The target is proteasome assembly chaperone 4 from Calyptratae.

Target sequence: MEKFTSNNGLLTVGESKYMLRVLKMNGSTMLFISNVEPECLDEIAVAMEMPQDKKILGTTIFGTSSLSDSQFLAERLSKRFMRQFFVSLNVSTDRMLTPLFQEQLTIYINQHLNDFI

Starting nanobody: EVQLLESGGGEVQPGGSLRLSCAASGFTFSLRDMSWYRQAPGKQREWVSTILPNGTTRYAESVKGRFTISRDNAKNTLYLQMSSLRAEDTAVYYCATLDYRYLLFPDSPEAYYWGQGTLVTVKP

Computed backbone of the complex, before any changes:
């Protein structure tokens, strides 16, 4: 049985700072990332790897109706970890998935891996 | 600079075993996903196995139960223990690690750092 944990962190990407909240649950992980105040929940996406054919299935639960950074990130994390991920990116103006952001997020996840899986 | 050097390849009879090693340098090995890929003559490079920093492992269906991936973080070394080898396992085996700037595009060869490969030949 997996231990439920809740952890907060800070991600620095260039001069930008992002608050991270990570909730590890039984069989799934929720990741909230925000660079705005007040923090809000404007978008959530979920993704998982299907056991039968190893396809990644993802959807935006609410928020932007087309391709979203939250859904894209959820799909990538689910593929890497073979685990369900809920992802909420609370960013008011810009796309967050630049190469520098992705690199810093990956480093953070790898340094805190027990918080995610 | 990321460097990956495979060793341990050679000839083996069907049903035999080999252990491959990959010496890594130029990055923080203990924080990286590490993978093995292979390329048979005339075929595309295919994924074999991956081990995450926390020891979690994944395997291609074709090698499950026969191959075991492991890592020694103190020695910056990745291993692949191959057993019950078959003729179709004949290939050049490559050590690889993902360039984290390409997290969202991990299926492209350009997203990985590669070793030079080590040849495994399973006699017919």
């Amino acid at each position: 049985m997996e231990k439920f944990t809740s952890n907060n962190g800070l991600l620095t990407v260039g001069e930008s700072k992002y608050m991270l909240r990570v909730l590890k649950m039984n069989g799934s992980t929720m990741l909230f990332i925000s660079n705005v105040e007040p923090e809000c929940l404007d978008e959530i996406a979920v993704a998982m790897e299907m056991p039968q054919d190893k396809k990644i299935l993802g959807t935006t639960i609410f928020g932007t109706s087309s391709l979203s950074d939250s859904q894209f990130l959820a799909e990538r994390l689910s593929k890497r970890f073979m685990r369900q991920f809920f992802v909420s990116l609370n960013v008011s103006t810009d796309r967050m998935l630049t190469p520098l952001f992705q690199e810093q997020l990956t480093i953070y996840i790898n340094q805190h891996l027990n918080d995610f899986i | 600079e990321v460097q990956l050097l495979e060793s341990g390849g050679g000839e083996v009879q069907p049903g035999g075993s080999l252990r491959l090693s990959c010496a890594a340098s130029g990055f923080t090995f203990s924080l990286r996903d590490m993978s093995w890929y292979r390329q048979a003559p005339g075929k595309q490079r295919e994924w074999v196995s991956t081990i995450l920093p926390n020891g979690t492992t994944r395997y291609a269906e074709s090698v499950k139960g026969r191959f075991t991936i492991s890592r020694d973080n103190a020695k910056n070394t990745l291993y692949l223990q191959m057993s019950s080898l078959r003729a179709e396992d004949t290939a050049v085996y490559y050590c690889a690690t993902l360039d984290y700037r390409y997290l969202l595009f991990p299926d492209s060869p350009e997203a990985y750092y590669w070793g030079q490969g080590t040849l495994v030949t399973v006699k017919p």

All structures and binding outcomes here are computer predictions, not measurements.

## Candidate 1

The binder changes Tyr100 to Gln, Leu103 to Ser and Ser108 to Asn. Tyr100 touches target Glu103, Thr106 and Asn110, Leu103 meets target Arg76 and Gln102, and Ser108 has no stable partner.

The changes make predicted binding about the same, so the starting design remains the current lead. Gln100 only grazes the target, but a hydrogen bond from Ser103 to target Thr106 may compensate.

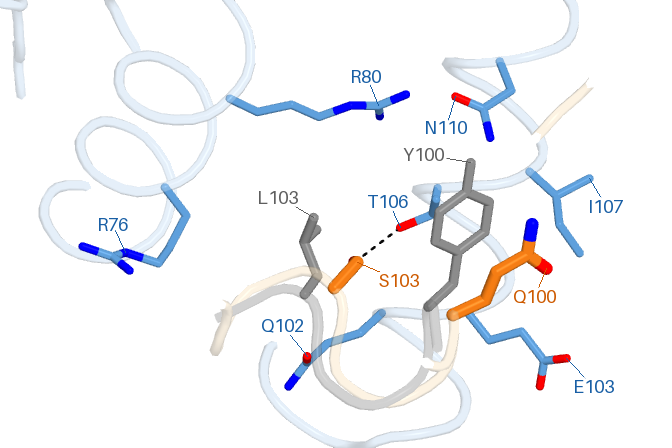
Leu103 to Ser and Tyr100 to Gln (old gray, new orange), with target Arg76, Thr106 and Asn110 in blue. In every panel, a dashed line is a polar contact in that particular model; the text counts only contacts that most of the models share.

## Candidate 2

Leu31 goes to Arg, Arg58 to Lys and Asp107 to Gly. On the target, Leu31 touches Asn110, Arg58 meets Lys79 and Met82, and Asp107 salt-bridges Lys79.

These changes likely make the nanobody a far looser binder than the current lead. No reliable complex emerges, though losing the salt bridge may contribute.

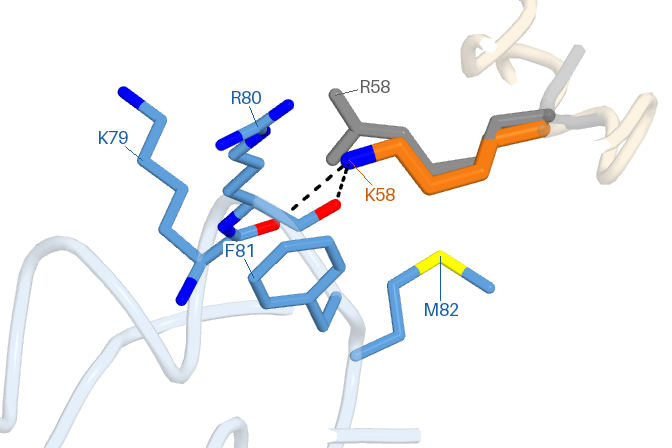
Arg58 to Lys, with target Lys79 and Met82.

## Candidate 3

Thr56 goes to Phe, Tyr100 to Gln and Leu104 to Pro. Thr56 has no regular contact, Tyr100 hydrogen-bonds to target Asn110, and Leu104 lies against target Phe72, Leu97 and Gln102.

Next to the current lead, this variant is predicted to bind better, and it takes over. Pro104 meets target Arg76 and Arg80, neighboring Leu103 gains target Phe72, and Phe56 brushes target Met82. Proline may stiffen the loop usefully, but its effect is not isolated.

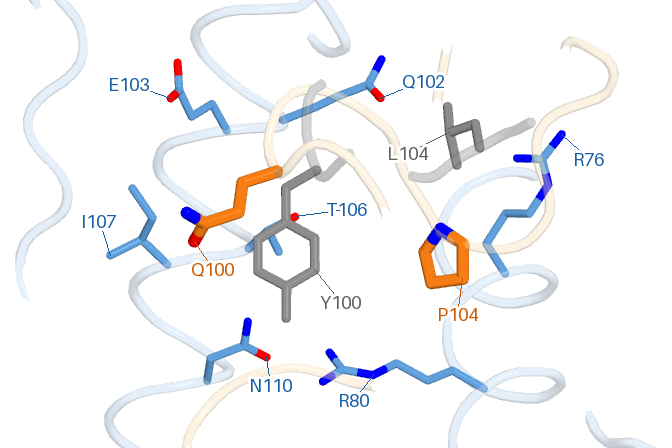
Tyr100 to Gln and Leu104 to Pro, with target Arg76, Arg80 and Thr106.

## Candidate 4

Pro53 goes to Trp, Asn54 to Phe and Arg101 to Glu. The originals touch target Leu113, Ile117 (lightly) and Glu103, respectively.

Of the two designs, the better predicted binder is the current lead, by far. The variant finds no convincing placement. Two aromatics may crowd CDR2, and Glu101 may repel target Glu103.

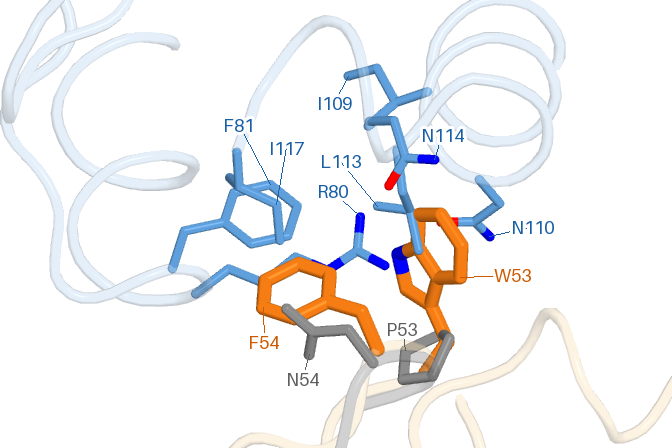
Pro53 to Trp and Asn54 to Phe, overlaid on the earlier pose with target Leu113 and Ile117.

## Candidate 5

Arg32 goes to Tyr, Leu103 to Ser and Pro104 to Leu. Arg32 grazes target Asn110, Leu103 nestles among target Phe72, Leu73, Arg76 and Gln102, and Pro104 meets target Arg76 and Arg80.

The changes make predicted binding weaker. Tyr32 has no stable partner, Ser103 skims target Thr106, and Leu104 reaches only target Gln102. The hydrophobic packing of Leu103 seems poorly replaced.

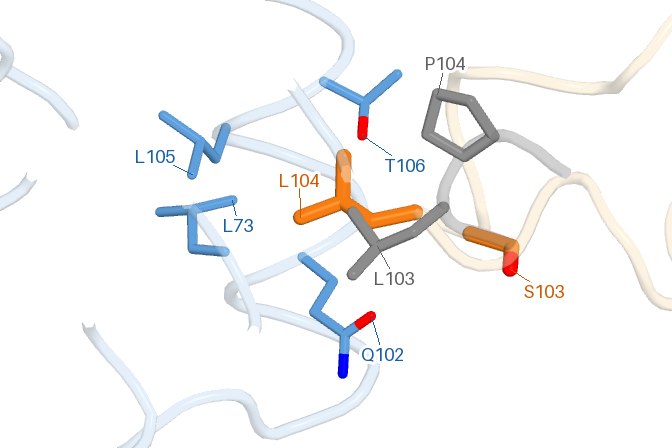
Leu103 to Ser and Pro104 to Leu, overlaid on the new pose with target Gln102 and Thr106.

## Candidate 6

Asp33 goes to Trp, Leu103 to Val and Phe105 to Glu. Asp33 salt-bridges target Arg80, Leu103 covers target Phe72 and Leu73, and Phe105 leans on target Lys79.

This likely makes the nanobody a much looser binder than the current lead. Its position is uncertain, but tryptophan cannot replace the aspartate's charge, one plausible cause.

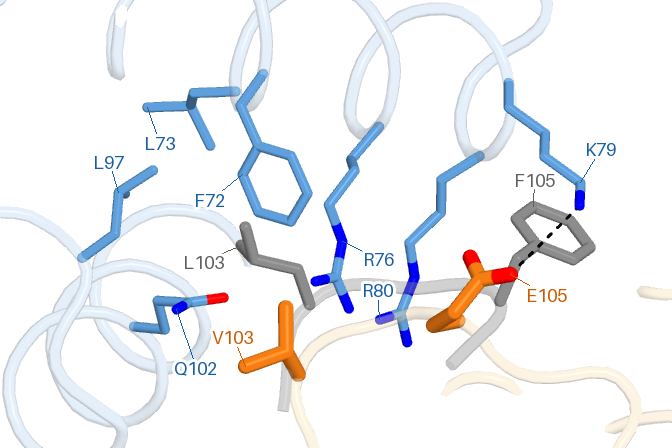
Leu103 to Val and Phe105 to Glu, with target Phe72, Leu73 and Lys79.

## Candidate 7

Asp33 goes to Trp, Asn54 to Tyr and Pro104 to Trp. Asp33 and Pro104 both contact target Arg80, while Asn54 grazes target Ile117.

Next to the current lead, this variant is predicted to bind far worse. It has no dependable pose, perhaps because two bulky rings around target Arg80 replace a compact fit and a salt bridge.

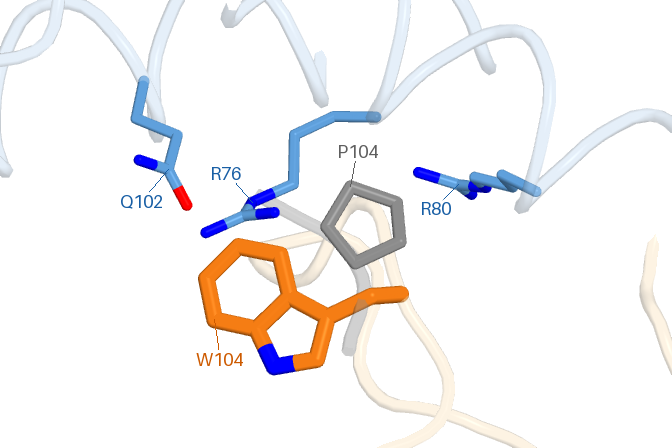
Pro104 to Trp, with target Arg76 and Arg80.

## Candidate 8

Phe56 goes to Thr, Arg58 to Tyr and Pro104 to Leu. Phe56 brushes target Met82, Arg58 salt-bridges target Glu49, and Pro104 rests on target Arg80.

Of the two, the current lead is the better predicted binder. The variant shifts, putting Tyr58 against target Phe81 and Met82 and Leu104 against target Phe72. That may not repay the lost salt bridge and the packing Leu103 gives up.

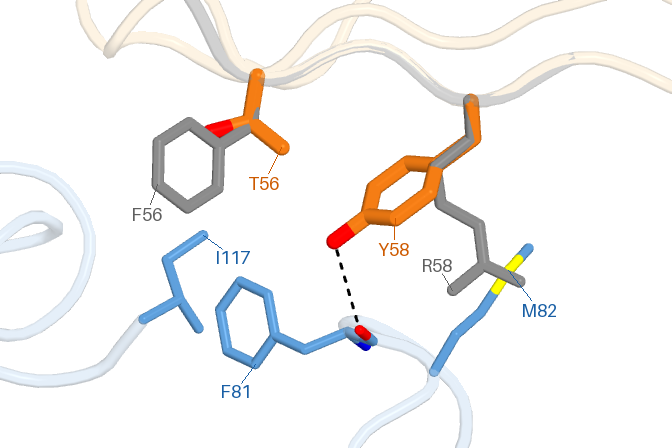
Arg58 to Tyr and Phe56 to Thr, overlaid on the new pose with target Phe81, Met82 and Ile117.

## Candidate 9

Leu31 goes to Ile, Pro53 to Asp and Leu103 to Val. Their target partners include Asn110, Leu113 and Phe72, respectively.

The changes make predicted binding much weaker, with no trustworthy pose. Asp53 would put a charge beside a hydrophobic side chain, and the shorter Val103 may not reach its partners.

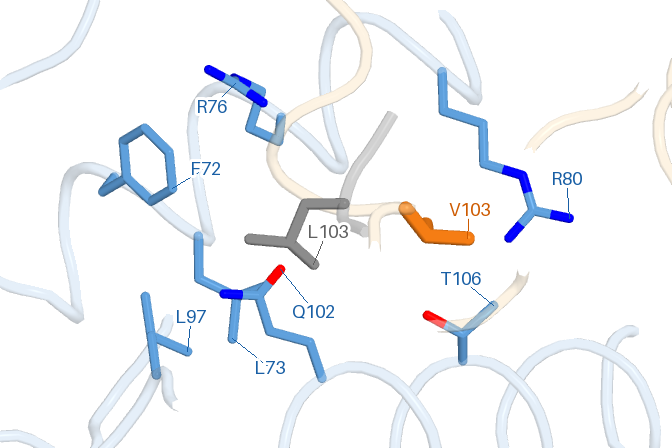
Leu103 to Val, overlaid on the earlier pose with target Phe72 and Leu73.

## Candidate 10

Leu31 goes to Ala, Asp33 to Gln and Arg58 to Asn. Leu31 touches target Asn110, while Asp33 and Arg58 pair with target Arg80 and Glu49.

The result is likely a far looser binder than the current lead. No clear complex forms, plausibly because neutral amides cannot sustain either salt bridge.

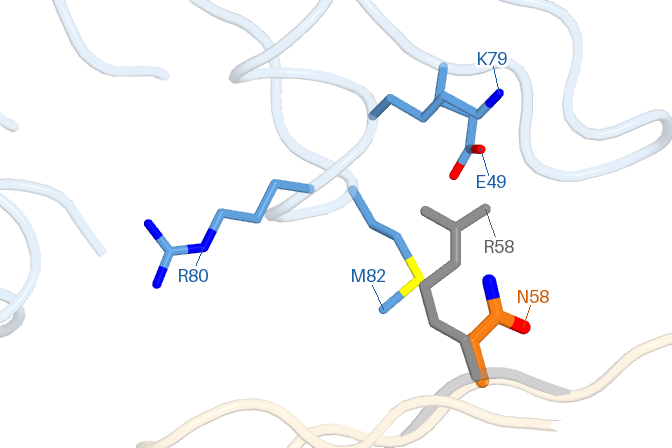
Arg58 to Asn, overlaid on the earlier pose with target Glu49 and Lys79.

## Candidate 11

Leu31 goes to Phe, Asn54 to Pro and Phe105 to Tyr. The originals contact target Asn110, Ile117 (faintly) and Lys79, respectively.

Next to the current lead, this variant is expected to bind far worse. There are no reliable contacts to explain why, though proline might distort CDR2.

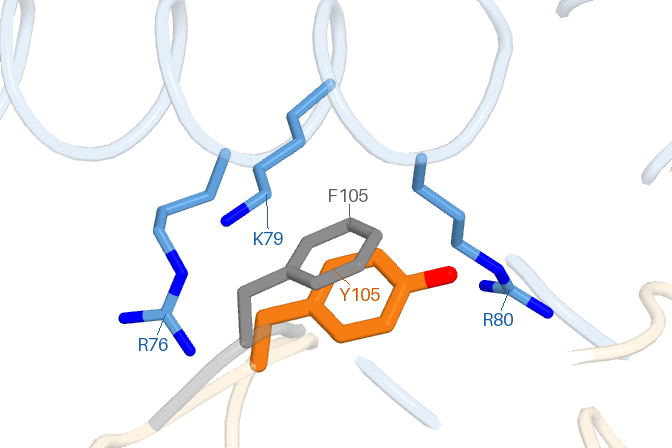
Phe105 to Tyr, with target Arg76, Lys79 and Arg80.

## Candidate 12

Gln100 goes to Tyr, Arg101 to Ala and Pro104 to Leu. The originals rest against target Thr106, Glu103 and Arg80, respectively.

Between the two, the predictions favor the current lead. Tyr100 regains target Asn110 and Leu104 packs broadly, but Ala101 hardly reaches the target and Leu103 leaves target Phe72 and Leu73. Those losses may outweigh the gains.

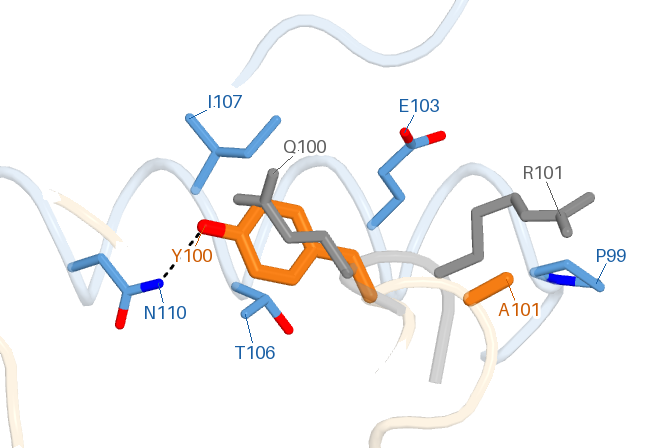
Gln100 to Tyr and Arg101 to Ala, with target Glu103, Thr106 and Asn110.

## Candidate 13

Leu31 goes to Phe, Tyr102 to Leu and Leu103 to Tyr. Leu31 touches target Asn110, Tyr102 skims target Gln102 and Thr106, and Leu103 covers target Phe72 and Leu73.

The changes make modelled binding weaker. The binder shifts, its new Leu102 and Tyr103 find no steady partners, and Arg58 loses its salt bridge. Tyrosine may be too large for the space Leu103 filled.

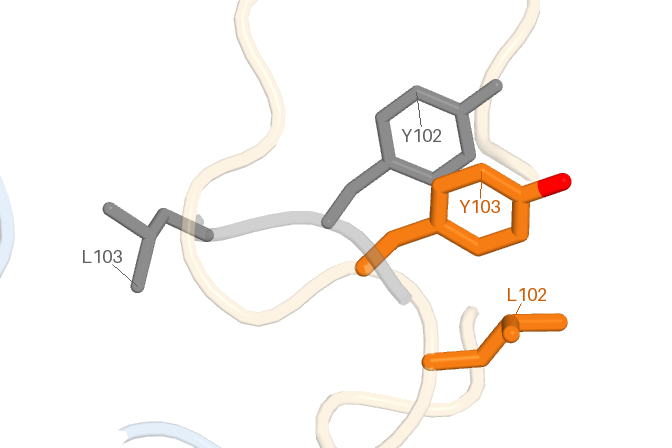
Leu103 to Tyr and Tyr102 to Leu, overlaid on the new pose.

## Candidate 14

Pro53 goes to Lys, Arg58 to Lys and Pro104 to Gly. Their target partners include Leu113, Glu49 and Arg80, respectively.

These changes likely give a much looser binder than the current lead, with no settled pose. Glycine may slacken CDR3, and Lys58 may miss arginine's hydrogen-bonding geometry despite keeping its charge.

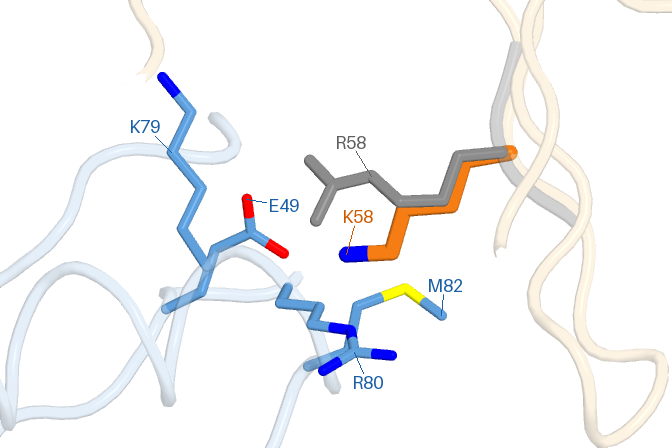
Arg58 to Lys, overlaid on the earlier pose with target Glu49 and Lys79.

## Candidate 15

Thr57 goes to Ala, Leu103 to Arg and Pro104 to Leu. Thr57 grazes target Met82, while Leu103 and Pro104 both contact target Arg76.

Next to the current lead, this variant is predicted to bind far worse. It cannot be placed reliably, possibly because target Arg76 and Arg80 repel the new arginine.

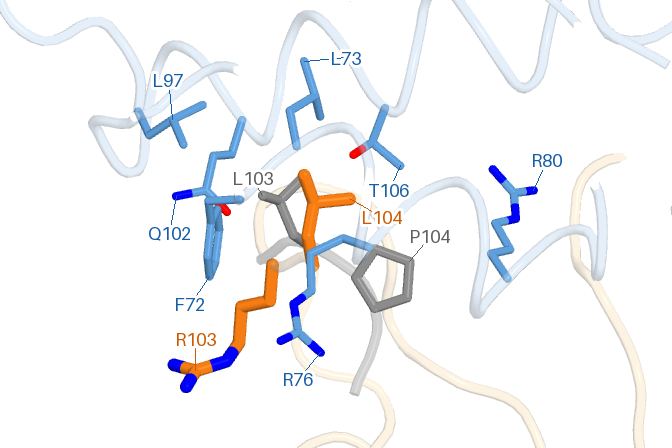
Leu103 to Arg and Pro104 to Leu, with target Phe72, Arg76 and Arg80.

## Candidate 16

Leu103 goes to Ser, Pro104 to Leu and Ala111 to Tyr. Leu103 covers target Phe72 and Leu73, Pro104 meets target Arg76 and Arg80, and Ala111 has no regular contact.

Of the two, the better predicted binder is the variant, which becomes the current lead. Leu104 settles among target Phe72, Leu73, Arg76, Leu97 and Gln102, while Ser103 hydrogen-bonds to target Gln102 and Thr106. This division of hydrophobic and polar work may help. Yet candidate 5 shares both changes and loses, and Tyr111 has no stable partner, so the contacts do not explain why the loop fits differently here.

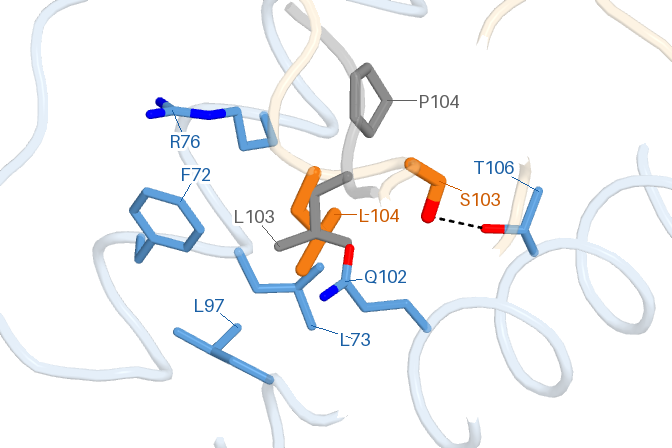
Pro104 to Leu and Leu103 to Ser, overlaid on the new pose with target Phe72, Gln102 and Thr106.

## Candidate 17

Arg32 goes to Tyr, Gln100 to His and Ser108 to Asn. Only Gln100 has steady target contacts, with Glu103 and Thr106.

The changes make predicted binding stronger, and all three carry forward. His100 keeps the same contacts, while Tyr32 and Asn108 add none, leaving the gain unexplained.

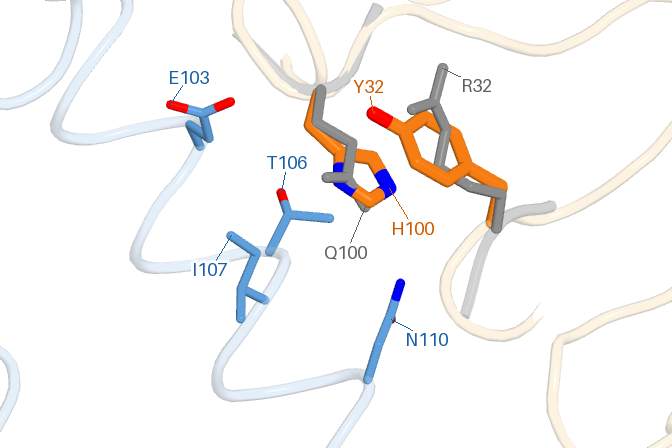
Gln100 to His and Arg32 to Tyr, with target Glu103 and Thr106.

## Candidate 18

Asp33 goes to Tyr, His100 to Tyr and Pro106 to Glu. Asp33 salt-bridges target Arg80, His100 lies on target Glu103 and Thr106, and Pro106 brushes target Arg76.

This likely makes the nanobody a far looser binder than the current lead. The pose shifts, and Tyr100 meets target Ile107 and Asn110. Tyr33 still touches target Arg80, but without the charge pairing, a probable part of the loss.

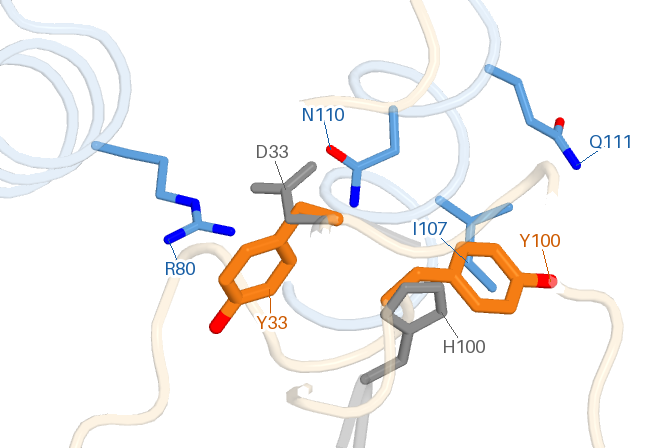
His100 to Tyr and Asp33 to Tyr, overlaid on the new pose with target Arg80, Ile107 and Asn110.

## What this target wants

Candidate 17 is the best design, predicted to bind far better than the start.

Final sequence: EVQLLESGGGEVQPGGSLRLSCAASGFTFSLYDMSWYRQAPGKQREWVSTILPNGFTRYAESVKGRFTISRDNAKNTLYLQMSSLRAEDTAVYYCATLDHRYSLFPDNPEYYYWGQGTLVTVKP

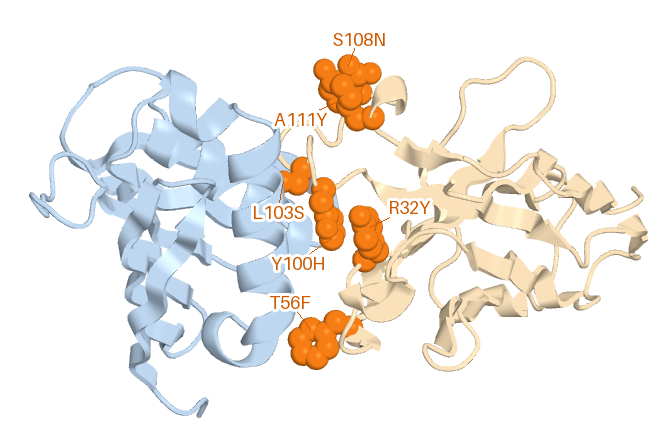
The final complex, with the target pale blue, the binder pale orange and side chains that differ from the start as orange spheres.

The predictions favor a CDR3 leucine against the target's helical patch around Phe72 and Arg76. In the best design this is Leu104, supported by hydrophobic Phe105 and by small, polar Ser103, which hydrogen-bonds to target Thr106. Binder position 100 tolerates Tyr, Gln or His, while the long Arg101 side chain lies against target Pro99 and Glu103.

They also favor matched charges: binder Asp33 with target Arg80, Arg58 with target Glu49, and Asp107 with target Lys79. Nearby, the binder's Leu52 and compact Pro53 cover target Phe81 and Leu113, and the Leu31 backbone hydrogen-bonds to target Asn110.

Every candidate replacing binder Leu31, Asp33, Pro53, Asn54, Arg58, Arg101 or Phe105 fares worse, though always alongside other changes. With that caveat, the predictions argue against breaking the salt bridges, adding bulk or charge at binder position 53, or placing a large or positive side chain at binder position 103.